# Mutating a nanobody against the sulfur carrier protein ThiS

The starting design was a nanobody (VHH) directed at ThiS, a sulfur carrier protein from Gammaproteobacteria.

Target sequence: MIIRVNGQPRDIPESCSAQHLITLLEMQNDKIAMEVNLEIVPRSTYSDFILKADDNVEIVRAIGGGKL

Starting nanobody: QVQLQESGGGLVQPGGSLRLSCAASGLTGILLQMGWFRQAPGKEREFVAMIRLITPGTDYADSVKGRFTISRDNGKNTVYLQMDSLKPEDTAVYYCAAITIDDVDDIEPGEFGSWGQGTQVTVSS

Predicted structure:
Amino acid sequence: MIIRVNGQPRDIPESCSAQHLITLLEMQNDKIAMEVNLEIVPRSTYSDFILKADDNVEIVRAIGGGKL
Amino acid sequence: QVQLQESGGGLVQPGGSLRLSCAASGLTGILLQMGWFRQAPGKEREFVAMIRLITPGTDYADSVKGRFTISRDNGKNTVYLQMDSLKPEDTAVYYCAAITIDDVDDIEPGEFGSWGQGTQVTVSS
């Protein structure tokens, strides 16, 4: 199925979770925030949040966050 | 930690206007959303308005649509709530709230992670 990630179309498996998406993007170890259709998806819910075709996903990554 | 400071509350007549401000300081991470909630005596805190900072946009509670406007200062971490056509039922303590990238590990869906101390708005003749 096709979703948008940061404005770019991406083909992902059917019944793909937000956690599965993060793993496909190799971001599982990053400090990130995710919005799906303008709603923040808390990281604790990623495994239960099932993406749908035509979802708009925005991912923000904290760069340099380990400098603290 | 992010620190939120509200200002602009006060006493106003029905039909009057107020402008609330919320300044965010002490940010160490990305600011995702800011918003306003209110709590009247003996009632639960309720959503008023929010502004999204990553995917821009605003949202309002039905009870304030067309009367309240949330906006932000360009390039600064300050949001405003313009409150017009005020009614006695708008009387409450108004709280600024924010979601930062550090909050998303700990919040529930629809929650905000950081809160100000509140500013009193009283609408009375």

Residues are numbered sequentially along each chain, not by an antibody scheme. All structures and binding effects described here were computed, not observed.

The nanobody sat across the target's strand residues A33, E35 and V60 and the loop from L38 to P42. CDR1 lay against target A33 and I40, CDR2 reached E35, L38 and V60, and CDR3 spanned the surface from K31 and A62 to R43 and T45. Each round mutated the nanobody and compared the result with the working design, the best found so far.

## Round 1: P109L

In CDR3, P109 rested against target P42 and T45. Leucine was predicted to be neutral, so proline stayed. L109 touched only P42, suggesting that the T45 contact mattered little.

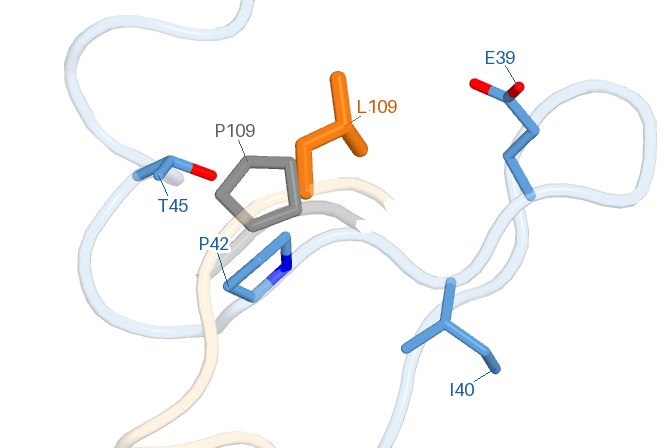
P109L beside target P42 and T45, with the old side chain gray, the new one orange and target residues blue. Dashes in these pictures mark polar contacts in a single prediction; a bond that most other predictions lack is treated as absent in the text.

## Round 2: I30P and Q33F

Both mutations lay in CDR1, where I30 grazed target V60, R61 and A62, and Q33 leaned on target I40. The pair underperformed badly in silico and was dropped. The variant could not be placed reliably. Proline restricts the backbone and phenylalanine removes a hydrogen-bonding group, but their effects were not separated.

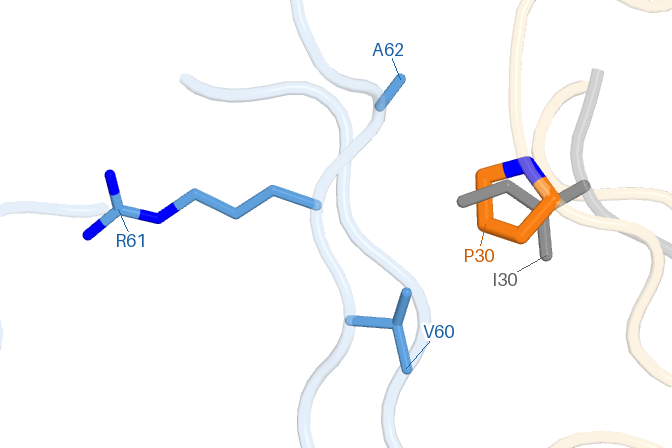
I30P near target V60, R61 and A62.

## Round 3: I101Y

I101 in CDR3 nestled among target K31, I32, A33 and A62. Tyrosine was predicted to impair binding and was rejected. No dependable binding mode emerged, perhaps because the ring did not fit the space that isoleucine had filled.

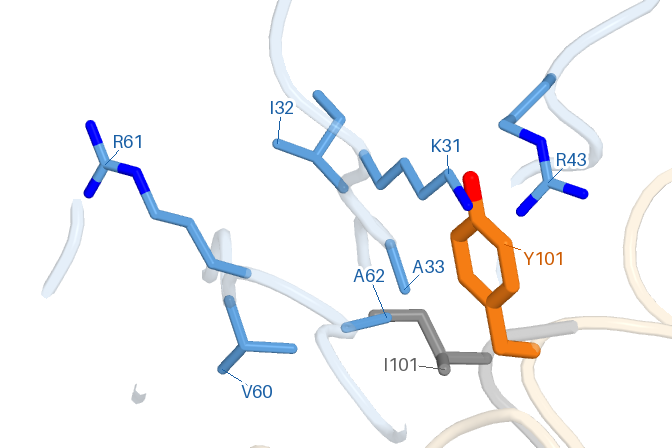
I101Y among target K31, I32, A33 and A62.

## Round 4: T55R and I107D

T55 in CDR2 hydrogen-bonded to target E35 and touched L38, while I107 in CDR3 met target P42. The combination was predicted to be strongly deleterious and was discarded. Its position on the target was uncertain. Each mutation put a charge beside a nonpolar residue, and either could have been responsible.

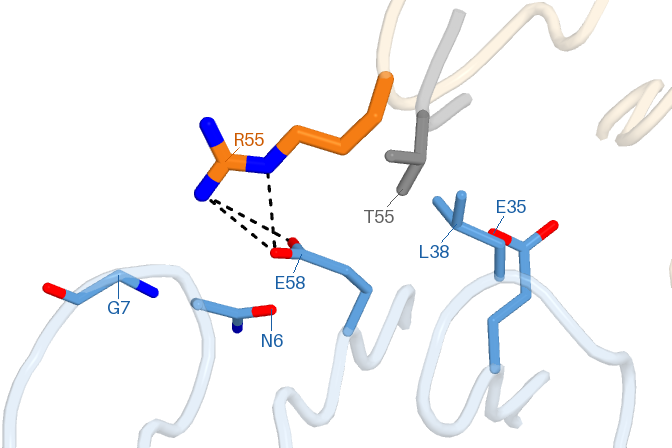
T55R near target E35, L38 and E58.

## Round 5: L32H and I107K

L32 in CDR1 covered target A33 and I40, and I107 lay against target P42. This variant underperformed in silico and was set aside. It lacked a well-defined placement, possibly because polar side chains had replaced hydrophobic ones at nonpolar contacts.

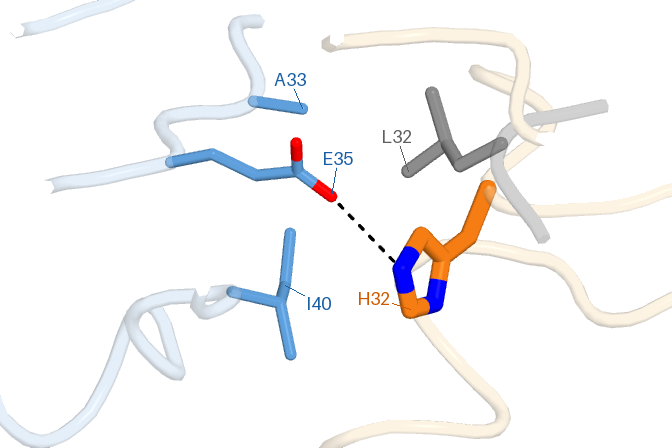
L32H beside target A33, E35 and I40.

## Round 6: I30P and D105E

I30 skimmed target V60 to A62, and D105 in CDR3 formed a salt bridge with target K31. Together the mutations were predicted to improve binding, and both entered the working design.

P30 only brushed target V60 and A62, while the longer E105 lay against target R43 instead of pairing with K31. Nanobody I54 gained target E35 and E58, and I99 left target I40. Neither mutation could be credited alone, but proline's acceptance here made Q33F the likelier problem in round 2.

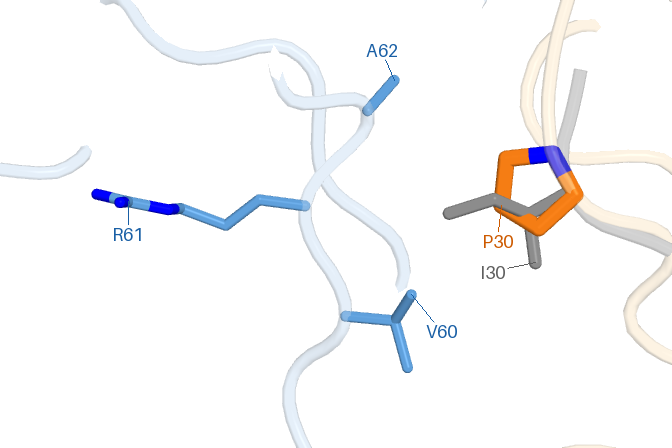
I30P alongside target V60, R61 and A62.

## Round 7: Q33R and E105L

Q33 touched target I40, and E105 touched target R43. Changing both was predicted to be neutral, and neither was kept. R33 added a salt bridge to target E35 and a hydrogen bond to the L38 backbone, while L105 made backbone hydrogen bonds with target R43 and S44. Losses may have offset these gains: nanobody T55 released target E35, and I107 and P109 left target P42.

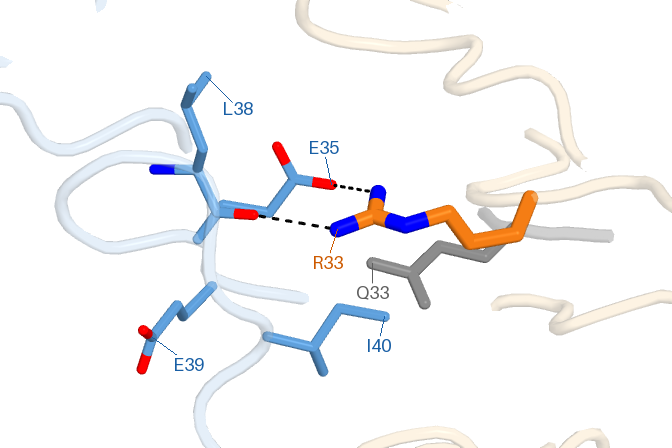
Q33R near target E35, L38 and I40.

## Round 8: P109Y

P109 bordered target P42 and T45. Tyrosine made no appreciable difference in silico, so proline remained. The ring spread over target E39, V41, P42, T45 and F49 and hydrogen-bonded to T45, although nanobody I107 lost target P42. A wider footprint here apparently offered no net advantage.

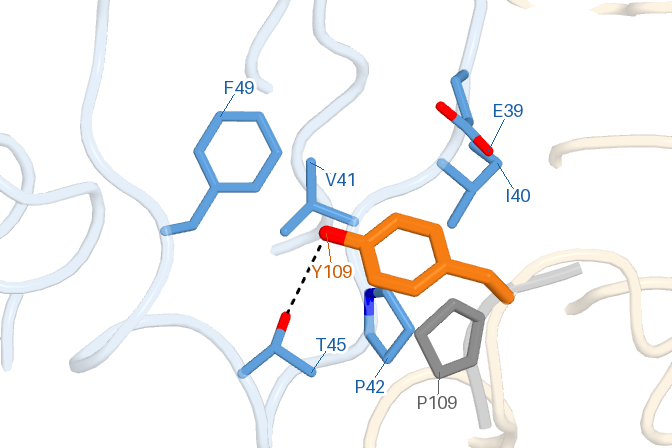
P109Y against target E39, V41, P42, T45 and F49.

## Round 9: Q33R

Q33, resting on target I40, was now mutated alone. The variant outperformed in silico and became the working design.

R33 kept the I40 contact, formed a salt bridge with target E35 and hydrogen-bonded to the L38 backbone. Arginine probably suited this site because its long stem could cover a hydrophobic residue while its charged tip reached polar partners. Neighboring contacts shifted too, with nanobody I99 regaining target I40 and V104 meeting target A33. By comparison, E105L appeared to have cancelled the benefit in round 7.

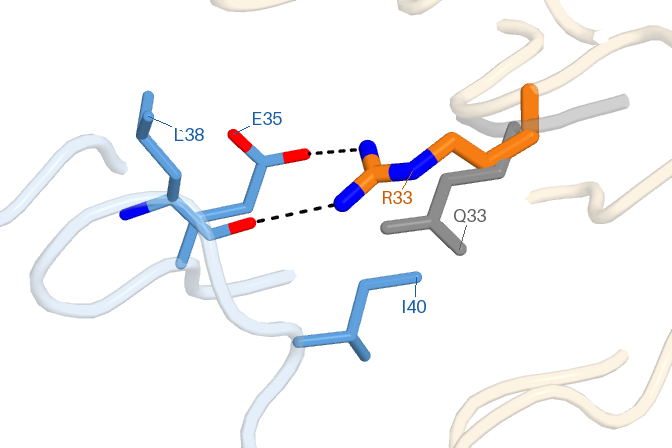
Q33R with target E35, L38 and I40.

## Round 10: V104Y

V104 in CDR3 contacted target A33 and I40 and shared a backbone hydrogen bond with R43. Tyrosine was predicted to be deleterious and was not adopted. It touched a broader surface and hydrogen-bonded to target Y46 and the M34 and V41 backbones. However, nanobody residues 104 and 105 both lost their backbone bonds to target R43, suggesting that the ring displaced the loop.

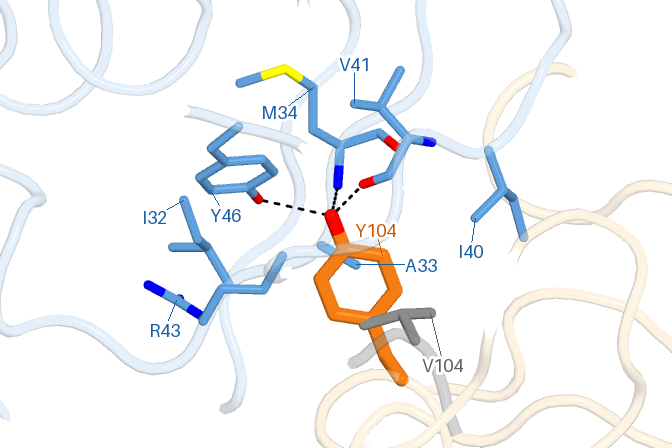
V104Y among target A33, M34, I40, V41, R43 and Y46.

## Round 11: I101V and E105Q

I101 touched target K31 to A33, R61 and A62. E105 now lay against target R43 and S44, hydrogen-bonding to both through its backbone. The double mutant underperformed in silico and was dropped. The shorter V101 missed target R61, Q105 bonded instead to the target I32 backbone, and nanobody D106 lost target S44. Reduced packing or the loosened hold on the target helix could have explained the decline.

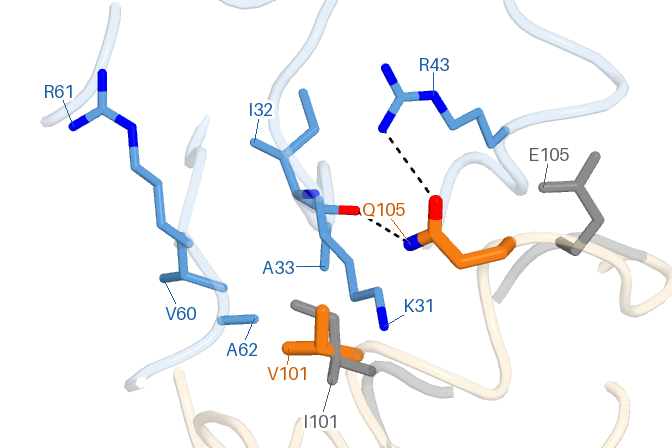
I101V and E105Q near target K31, I32, R43 and R61.

## Round 12: R33Y and D106V

R33 engaged target E35, L38 and I40, and D106 in CDR3 hydrogen-bonded to target S44. The pair was predicted to be neutral, leaving the working design unchanged. V106 made no lasting contact, but Y33 still covered I40 and hydrogen-bonded to E35 and the L38 backbone. Its hydroxyl, absent from phenylalanine, may have stood in for arginine's tip.

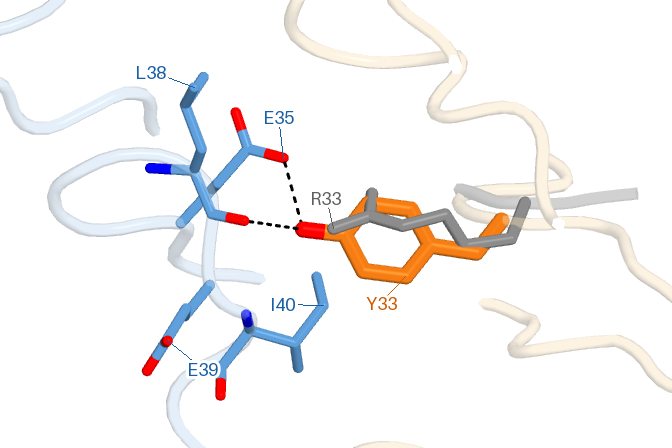
R33Y beside target E35, L38 and I40.

## Round 13: P30H and V104W

P30 met target V60, while V104 sat against target A33 and I40 and bonded to the R43 backbone. These mutations were predicted to impair binding severely and were discarded. No trustworthy arrangement of the complex emerged. Crowding by tryptophan would be consistent with round 10, although histidine may have contributed.

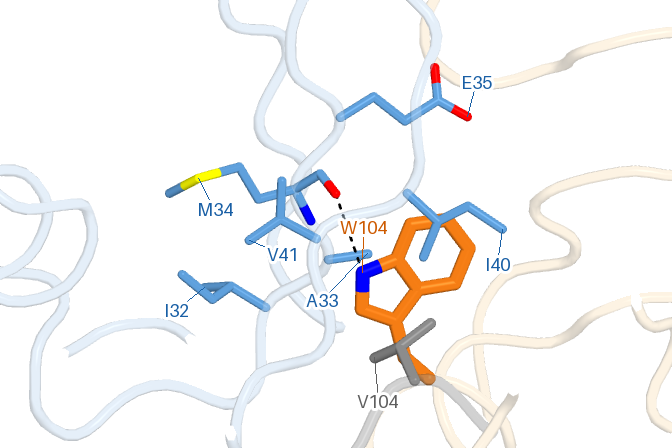
V104W near target I32, A33, M34 and I40.

## Round 14: E105D

E105 lay along target R43 and S44. Restoring aspartate was predicted to be neutral, and glutamate stayed. D105 lost the packing but preserved the backbone hydrogen bonds, which suggested that these mattered more than side-chain length.

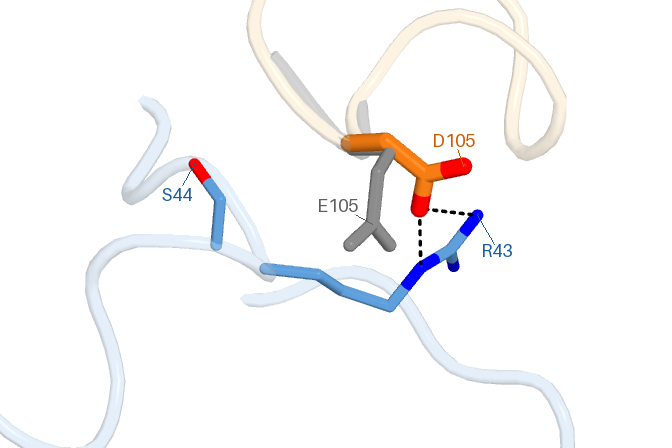
E105D next to target R43 and S44.

## Round 15: I101L

I101 fitted between target K31 to A33 and R61 to A62. Leucine underperformed by a wide margin in silico and was rejected. It lost only the R61 contact, which hardly explained so large an effect. Because leucine and isoleucine differ in branching, shape was probably important.

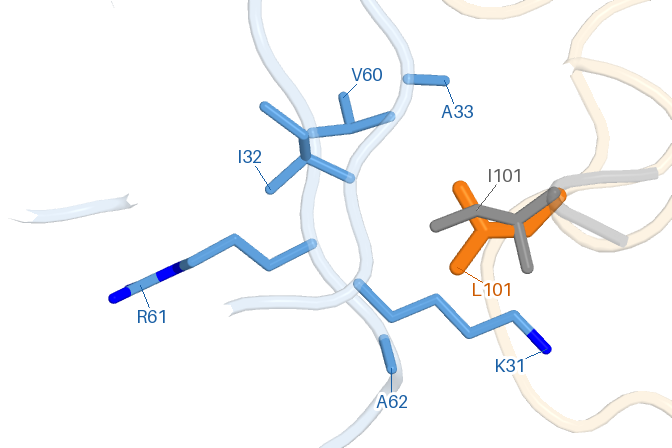
I101L among target K31, I32, A33, R61 and A62.

## Round 16: V104T and E108K

V104 contacted target A33, I40 and the R43 backbone, whereas E108, also in CDR3, had no stable partner on the target. The pair was predicted to be beneficial, and both mutations were carried forward.

Threonine, similar to valine in shape, kept those contacts and added a hydrogen bond to target R43. That arginine also gained a salt bridge from nanobody E105 and a hydrogen bond from the I101 backbone. This network plausibly explained the gain, although K108, still away from the target, could have acted indirectly.

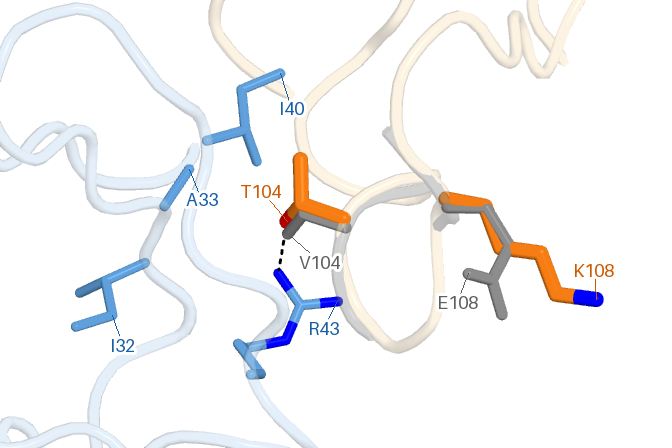
V104T beside target A33, I40 and R43.

## Round 17: D106Y

D106 hydrogen-bonded to target S44. Tyrosine was predicted to impair binding, so aspartate was retained. Y106 merely rested on S44, and the newly gained bonds from nanobody I101, T104 and E105 to target R43 disappeared. Since valine had been tolerated in round 12, disruption of this network was a likelier cause than loss of the S44 bond.

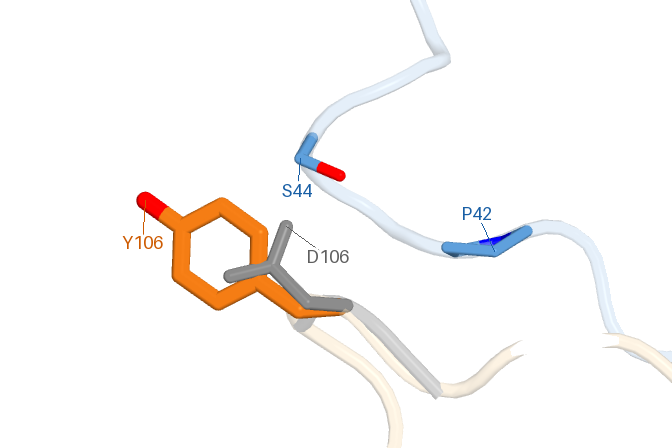
D106Y near target P42 and S44.

## Round 18: L32I

L32 lay over target A33 and I40. Isoleucine underperformed in silico and was not kept. It touched the same residues, but nanobody P30 and I101 lost target R61, and I101 lost its bond to target R43. The altered branching may have nudged the neighboring loops.

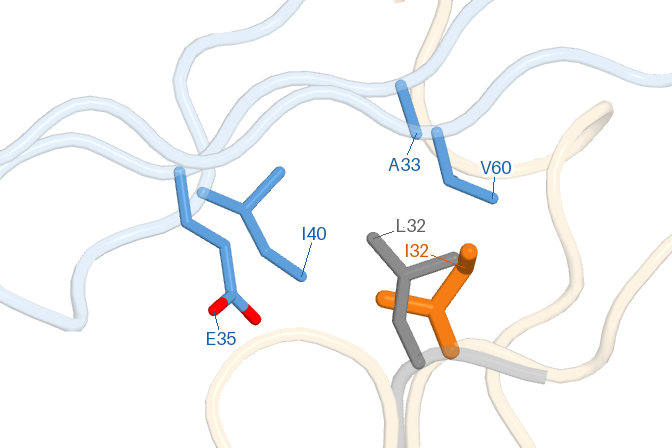
L32I beside target A33, I40 and V60.

## The final design and what ThiS wants from a binder

The best design, from round 16, carried I30P, Q33R, V104T, D105E and E108K. It greatly outperformed the start in silico, although its modelled interface was only moderately certain.

Final nanobody: QVQLQESGGGLVQPGGSLRLSCAASGLTGPLLRMGWFRQAPGKEREFVAMIRLITPGTDYADSVKGRFTISRDNGKNTVYLQMDSLKPEDTAVYYCAAITIDDTEDIKPGEFGSWGQGTQVTVSS

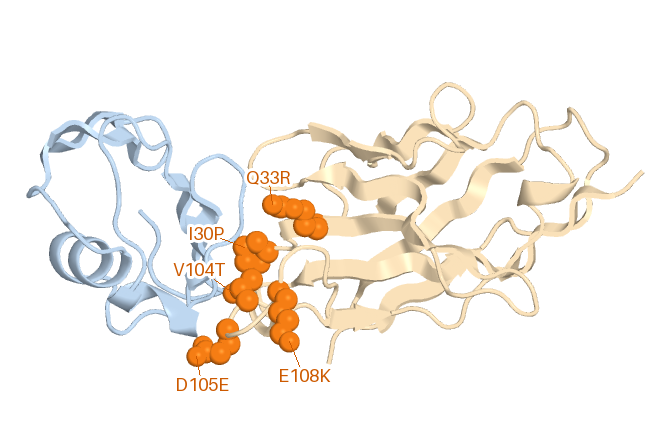
The final complex, with the target pale blue, the nanobody pale orange and side chains differing from the start as orange spheres.

The predictions favored precisely shaped hydrophobic contacts: nanobody L32 over target A33 and I40, and I101 between target K31 and A62. At nanobody position 33, they favored a long side chain able to cover target I40 and hydrogen-bond to E35 and the L38 backbone, with arginine the best supported. Target R43 and S44 were best served by a compact T104, an acidic residue at 105 and undisturbed CDR3 backbone bonds. Nanobody P30, R52, I54 and T55 covered target V60 and L38, and D102 paired with target K31.

The predictions argued against aromatic rings at nanobody positions 101, 104 and 106, and against even conservative swaps at 32 and 101. Charges at 55 and 107 were suspect, though tested only in combinations, and extra contacts at 109 brought no predicted benefit.